# Substitutions in an antibody Fv against a TIGR04076 family protein

The target is an archaeal TIGR04076 family protein: MEILLKNVYVGIFINHVFYQDAVIEMIDMHEVKITVLKRFHPSDVFEKSPATPVEPMGACGAFADGQEFISKGGVMPKEFPCTTAWITLYPNVRVLSFGGDIPWFKEKRVSITCCPDGLRPVIFKVERI

The starting Fv, with its heavy chain (HC) and light chain (LC) each numbered sequentially: VH: QVQLQESGPGLVKPSETLSLTCTVSGFSISSYFWHWVRQAPGKGLEWLGVIYENGSTNYNTPFTSRLTISVDTSKNQFSLKLSSVTAADTAVYYCARKLNSYFDHWGQGTLVTVSS VL: EIVLTQSPDFQSVTPKEKVTITCRASQSISKDFHWYQQKPDQSPKLLIKYATTLQSGIPSRFSGSGSGTDFTLTINSLEAEDAATYYCQQVARWPLTFGQGTKLEIK

Structure prediction before any mutation:
């Protein structure tokens, strides 16, 4: 059942000498879709910005509304434009890609999260597909 | 301060590859988003694509099979290659810097004519 | 793809008059919207960013308004140097798109 699939775990059941094949079958890395739900302008969140940008700032220009990405094998998609945003997405991608669910949402297969920018965050939906 | 300058051949034969380079001075290319935009004679502006600092790209749909944008950080340059050109690719080609979400600096533009 | 439709395509204007150019987006784009000016044989120049914010160095006779689908560029008291083609741009969705342009001439 369990397996050595890149950095995936090895699990064990009865009569343990066959565990490599069993681990492979237990470890199923789902594809995960990442969707840009909303890009905040600073003025969407704050009437007056709590810090002054060096240049006038609006919603993040690295992403567009409704833009989608697919993570395969738990890795950053080739076309994903922001490594910093990926860092905050990765815990969710990892949980979902191994078949886990986020326990505080009623919906299975989904998480709602954001990039680390506190002034103009990008909100993402992360979905196991 | 920040200046962008397109360079490359002004004449390209049909079916060949159009190749342009944008040289950036006054600022490091490893920040911001770097775009190509073109304008056919007497026509409006057409966005071609972008390259990000991490090397990822996004191309306008009609160009996805023909367009390559690349960056050379050691030379502070980014480049355009458009393969299999036709007369319809005759245009002034601009490189541009995107700050946040707007194009705050543009190159002078270079006319590329596709003709036999 | 979001289509931006400018109106008018062309306008001949007397100096010192007020000029209004409109741009309509085929879908809501919030304030992910900019205006550019292009004089003959020159590259485009940023005028207004995020629909309403005047770019540094642009005369105060220029202003922008709108959000969502309907946007307006206003020139209060046109000057001869304002003869140019004006383009709107959306950056809410890929691909980035421009309006078809509005050419202003001086009478």
């Amino acid at each position: 059942m369990e397996i050595l699939l890149k950095n995936v775990y090895v699990g064990i059941f009865i009569n343990h000498v066959f565990y490599q094949d069993a681990v492979i079958e237990m470890i199923d890395m789902h594809e995960v879709k990442i969707t840009v739900l909303k890009r905040f302008h600073p003025s969407d969140v704050f009437e007056k910005s709590p810090a002054t940008p060096v240049e006038p700032m609006g919603a993040c220009g690295a992403f567009a509304d409704g833009q989608e990405f697919i993570s395969k094998g738990g890795v950053m998609p080739k076309e994903f434009p922001c490594t910093t945003a990926w860092i905050t997405l990765y815990p969710n991608v990892r949980v979902l890609s191994f078949g886990g669910d986020i326990p505080w949402f009623k919906e299975k297969r989904v998480s709602i999260t954001c990039c680390p920018d506190g002034l103009r965050p990008v909100i993402f939906k992360v979905e196991r597909i | 301060q920040v200046q962008l300058q397109e360079s490359g051949p002004g004449l390209v034969k049909p079916s060949e590859t159009l190749s342009l380079t944008c040289t950036v001075s006054g600022f490091s290319i490893s920040s911001y988003f770097w775009h190509w935009v073109r304008q056919a004679p007497g026509k409006g502006l057409e966005w071609l694509g972008v390259i990000y600092e991490n090397g990822s790209t996004n191309y306008n749909t009609p160009f996805t099979s023909r367009l390559t944008i690349s960056v050379d950080t050691s030379k502070n340059q980014f480049s355009l290659k458009l393969s299999s050109v036709t007369a319809a690719d005759t245009a002034v080609y601009y490189c541009a810097r995107k700050l946040n979400s707007y194009f705050d600096h543009w190159g002078q533009g270079t006319l590329v004519t596709v003709s036999s | 793809e979001i289509v931006l439709t400018q109106s008018p395509d062309f306008q001949s204007v007397t100096p010192k008059e007020k000029v209004t150019i409109t741009c309509r987006a085929s879908q809501s784009i919030s304030k992910d919207f900019h205006w550019y000016q292009q004089k003959p044989d020159q590259s485009p120049k940023l005028l207004i960013k995020y629909a309403t914010t005047l770019q540094s160095g642009i005369p105060s006779r220029f202003s922008g308004s709108g959000s969502g689908t309907d946007f307006t560029l206003t020139i209060n008291s046109l000057e001869a140097e304002d003869a140019a083609t004006y383009y709107c741009q959306q950056v809410a969705r890929w691909p980035l798109t421009f309006g078809q342009g509005t050419k202003l001439e001086i009478k």

All structures and binding outcomes here are predictions from modeled interfaces, not measurements.

## LC Y50T

LC Y50T yields a binder predicted to grip the target far less firmly than the starting design. LC Tyr50, in CDR-L2, lies against target His41, Met57 and Gly58 and hydrogen-bonds to the Gly58 backbone. The threonine design has no reliable pose, but such a short side chain probably cannot cover this patch.

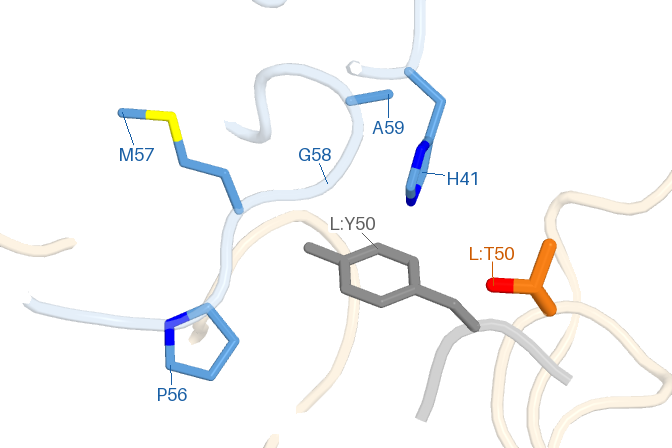
LC Y50T, with the old side chain gray, the new one orange, and target residues including His41, Met57 and Gly58 blue. Dashes in these pictures mark polar contacts in a single prediction; the description keeps to bonds found in a majority of the models.

## LC K31D

If LC K31D is introduced, binding is expected to weaken sharply. LC Lys31, in CDR-L1, hydrogen-bonds to target Ser43. The aspartate design cannot be placed confidently, so lost reach and reversed charge are only plausible explanations.

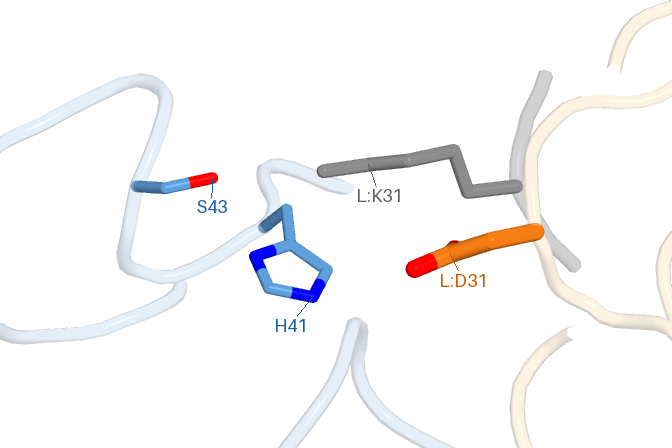
LC K31D beside target His41 and Ser43.

## LC D32T

Relative to the starting design, LC D32T is predicted to bind far worse. LC Asp32, in CDR-L1, forms a salt bridge with target Arg39 and a hydrogen bond with target His41, despite the like charge of target Asp65 nearby. The new contacts are uncertain, but neutral threonine cannot supply that salt bridge.

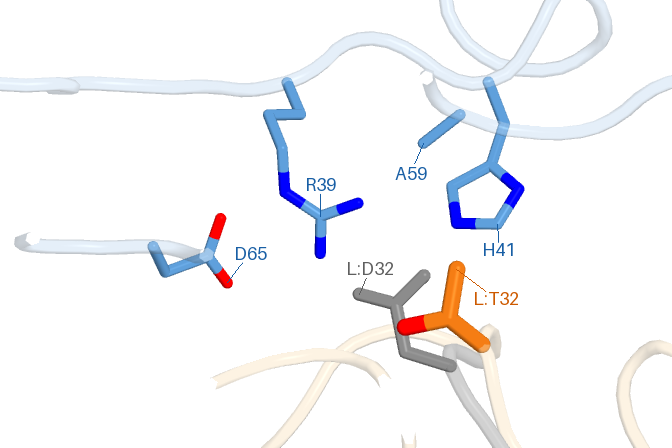
LC D32T laid onto the earlier design's pose, with target Arg39, His41 and Asp65.

## HC N58S

HC N58S leaves the binder's predicted potency about the same. Both asparagine and serine at this CDR-H2 position only graze target Gln67, which suggests there is little to lose. HC Asn54 gains contact with target Pro81, but the substitution is not kept.

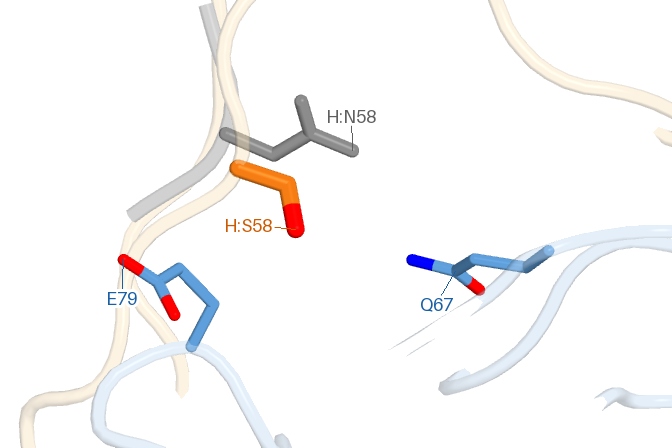
HC N58S near target Gln67 and Glu79.

## HC S56A

HC S56A gives a firmer computed grip than the starting design has. This CDR-H2 residue rests against target Glu79 before and after, so the contacts do not explain the gain. Possibly alanine avoids partly burying a hydroxyl that makes no hydrogen bond to the target. This becomes the best design so far, and HC Ala56 carries forward.

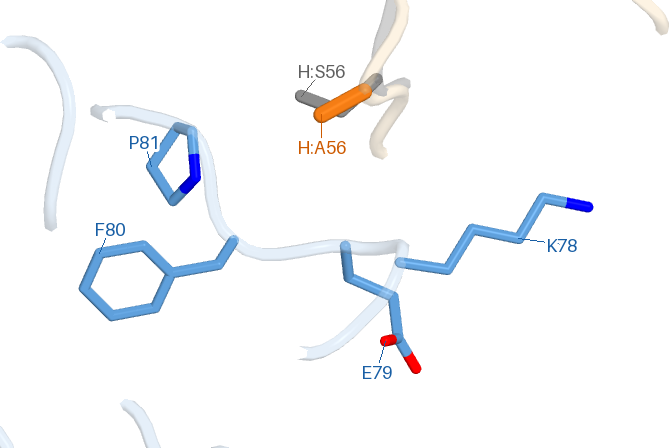
HC S56A alongside target Lys78, Glu79, Phe80 and Pro81.

## HC N100V

With HC N100V introduced, predicted binding falls steeply. In the best design so far, HC Asn100 of CDR-H3 hydrogen-bonds to the target's Pro56 backbone and Arg120. Valine merely brushes that arginine and the target loop around Gly58. LC Lys49 gains a salt bridge to target Glu55, while HC Leu99 loses its packing there. The site appears to need a hydrogen-bonding side chain.

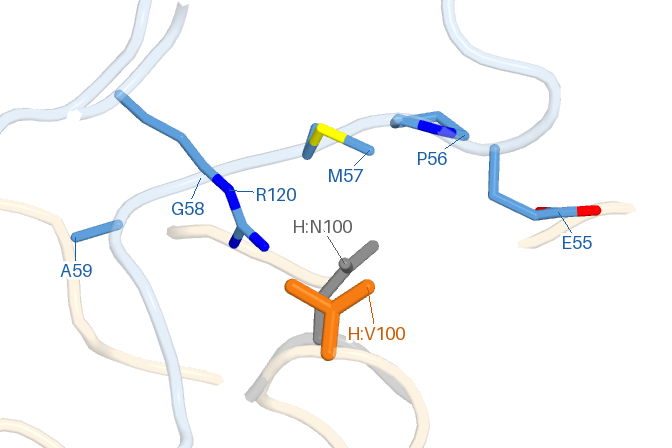
HC N100V with target Glu55 through Ala59 and Arg120.

## LC K31T

Relative to the best design so far, LC K31T is predicted to bind worse. In the current model, LC Lys31 only skims target His41 and Ser43, and threonine skims His41 alone. Such faint contacts explain little, although both threonine and aspartate give up lysine's length and positive charge.

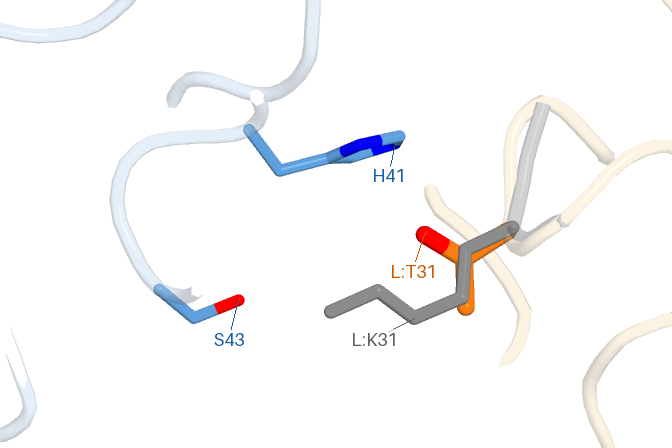
LC K31T next to target His41 and Ser43.

## HC N54H

HC N54H renders the binder less potent in the prediction. Histidine preserves this CDR-H2 position's hydrogen bond to the target Phe80 backbone and adds packing against target Pro81. However, HC Tyr52 no longer nestles against target Ala62, and HC Tyr102 loses its hydrogen bond to the target Pro56 backbone. The larger ring may disturb the wider fit.

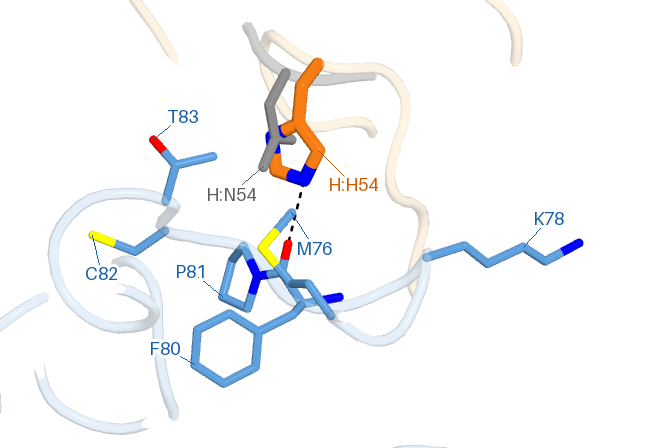
HC N54H among target residues including Phe80 and Pro81.

## LC A92K

LC A92K yields a binder expected to hold about as firmly as the best design so far. This CDR-L3 residue makes a backbone-to-backbone hydrogen bond with target Asp65. Lysine retains it and adds packing and a salt bridge with the same residue. The cost of desolvating and ordering a flexible, charged side chain may cancel the benefit. LC Ala92 stays.

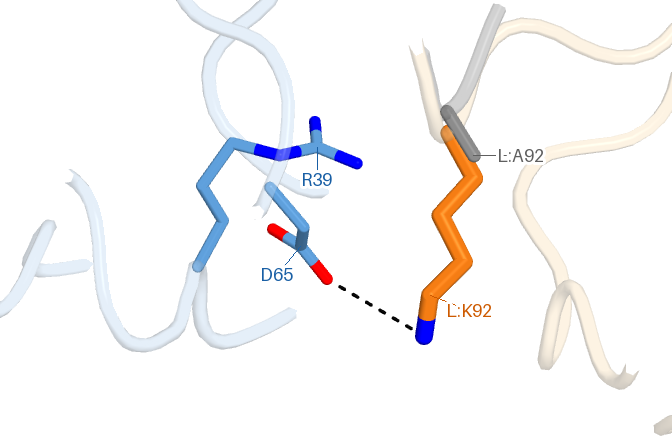
LC A92K with target Arg39 and Asp65.

## LC Y50H

If LC Y50H is introduced, modeled binding weakens. Histidine keeps tyrosine's packing against target Met57 and Gly58 and the backbone hydrogen bond, but gives up the packing against target His41. The penalty is smaller than threonine's, consistent with a small ring doing part of a larger ring's job.

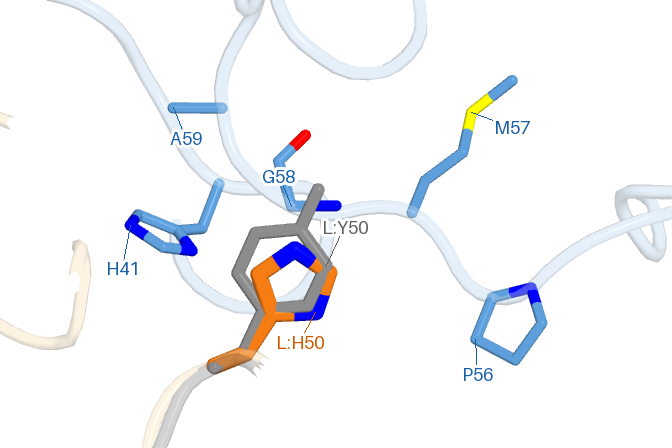
LC Y50H with target His41 and Pro56 through Ala59.

## LC D32S

Compared with the best design so far, LC D32S is expected to bind much worse. No trustworthy pose emerges. Like threonine, serine offers a hydroxyl but no charge, strengthening the inference that LC Asp32 matters for its salt bridge to target Arg39.

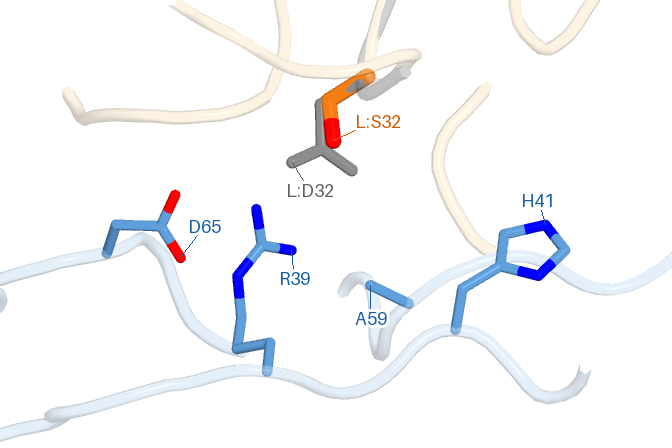
LC D32S near target Arg39, His41 and Asp65.

## HC A56Y

HC A56Y makes the binder far less potent in the model. Tyrosine keeps alanine's contact with target Glu79, reaches target Pro81 and hydrogen-bonds to target Gln67. Meanwhile, HC Lys98 loses its packing against target Gly61, and HC Tyr102 its hydrogen bond to target Pro56. With alanine ahead of serine and far ahead of tyrosine, this site seems to have little room for bulk.

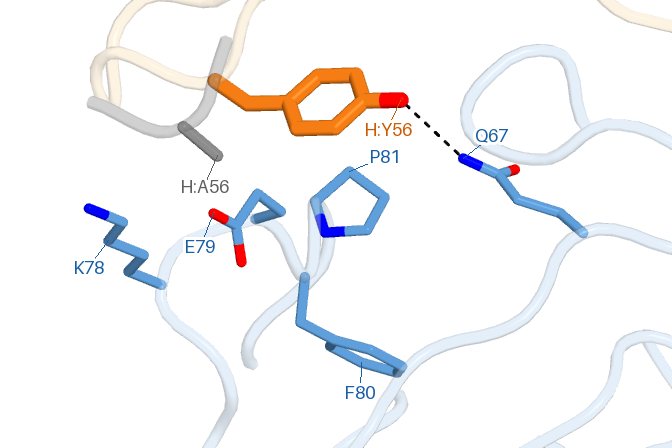
HC A56Y with target Gln67, Glu79 and Pro81.

## HC Y102K

HC Y102K produces a far looser predicted grip than that of the best design so far. HC Tyr102, in CDR-H3, hydrogen-bonds to the target Pro56 backbone. The lysine design has no dependable pose, so the cause is unclear: it could be that bond, the missing ring or the added charge.

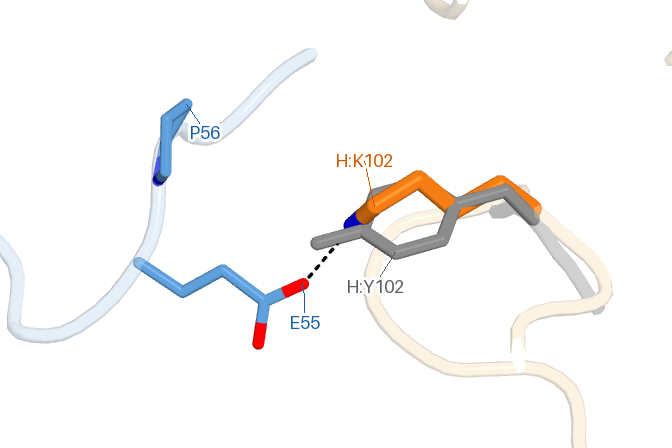
HC Y102K beside target Glu55 and Pro56.

## HC N100D

If HC N100D is introduced, binding is predicted to improve. Asparagine's hydrogen bond with target Arg120 becomes a salt bridge, and its backbone partner switches from target Pro56 to Gly61. Aspartate adds a complementary charge at nearly the same size, which plausibly explains why it helps where nonpolar valine hurts.

The gain comes although HC Lys98 stops packing against target Gly61 and HC Tyr102 loses its bond to target Pro56. The same losses therefore probably cannot explain the HC A56Y result alone. HC Asp100 joins HC Ala56 in the best design so far.

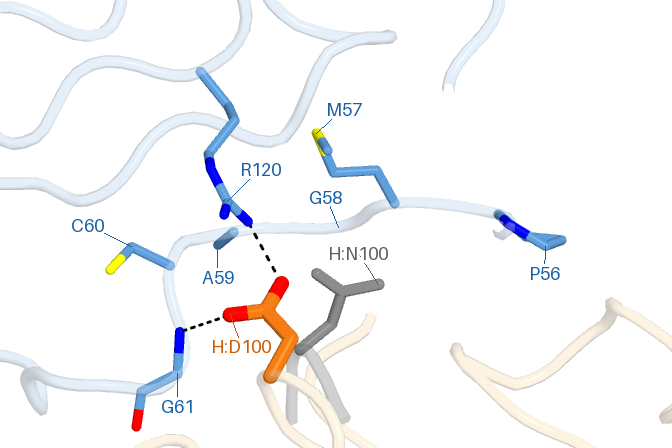
HC N100D with target Pro56 through Gly61 and Arg120.

## LC W94H

Relative to the best design so far, LC W94H is predicted to bind better. LC Trp94, in CDR-L3, lies against target Ala64 and Gln67 and hydrogen-bonds to the latter. Histidine retains only the packing against Ala64, so its own contacts do not account for the improvement. The substitution is kept.

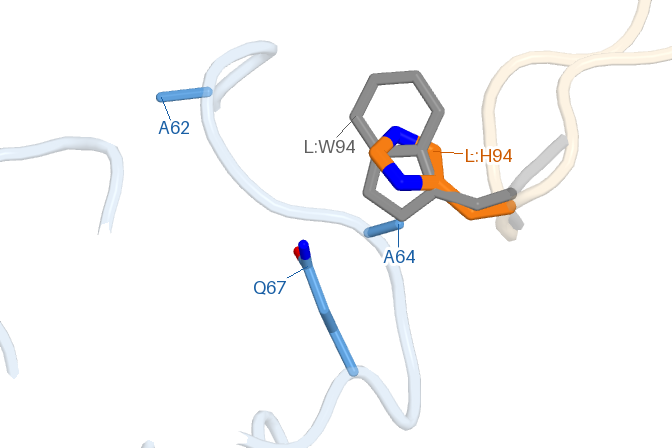
LC W94H near target Ala62, Ala64 and Gln67.

## HC S56A, HC N100D and LC W94H together

The best design overall carries these three substitutions. It has a confidently modeled interface and is predicted to bind far better than the start.

Its sequence is: VH: QVQLQESGPGLVKPSETLSLTCTVSGFSISSYFWHWVRQAPGKGLEWLGVIYENGATNYNTPFTSRLTISVDTSKNQFSLKLSSVTAADTAVYYCARKLDSYFDHWGQGTLVTVSS VL: EIVLTQSPDFQSVTPKEKVTITCRASQSISKDFHWYQQKPDQSPKLLIKYATTLQSGIPSRFSGSGSGTDFTLTINSLEAEDAATYYCQQVARHPLTFGQGTKLEIK

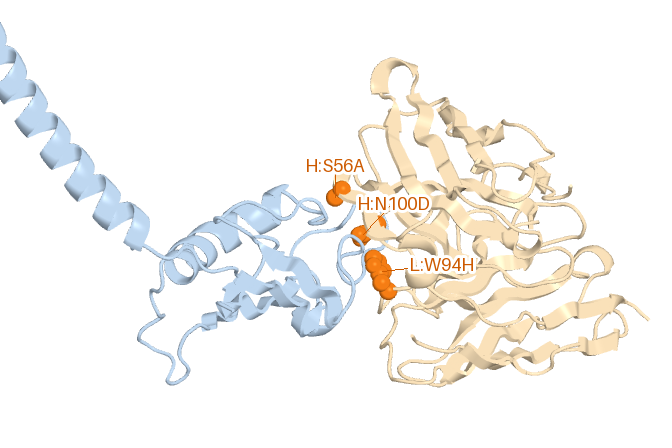
The whole final complex, with the target pale blue, the binder pale orange, and HC Ala56, HC Asp100 and LC His94 as orange spheres.

## What this target wants from a binder

The predictions favor acidic side chains facing the target's arginines: LC Asp32 at Arg39 and HC Asp100 at Arg120. They also favor LC Tyr50, whose ring covers target Met57 and Gly58. Much of the site consists of loops, and their backbone takes hydrogen bonds from LC Tyr50 and Ala92 and from HC Tyr52, Asn54, Lys98 and Asp100.

Among the residues tried, the models prefer small, nonpolar alanine at HC 56, compact asparagine at HC 54, and histidine over tryptophan at LC 94. They also favor keeping LC Lys31 and HC Tyr102, although neither is prominent in the final interface. HC 58 tolerates serine and LC 92 tolerates lysine.

The predictions argue against neutral residues at LC 32, valine at HC 100, smaller side chains at LC 50, and added bulk at HC 54 or 56, even when that bulk makes new local contacts.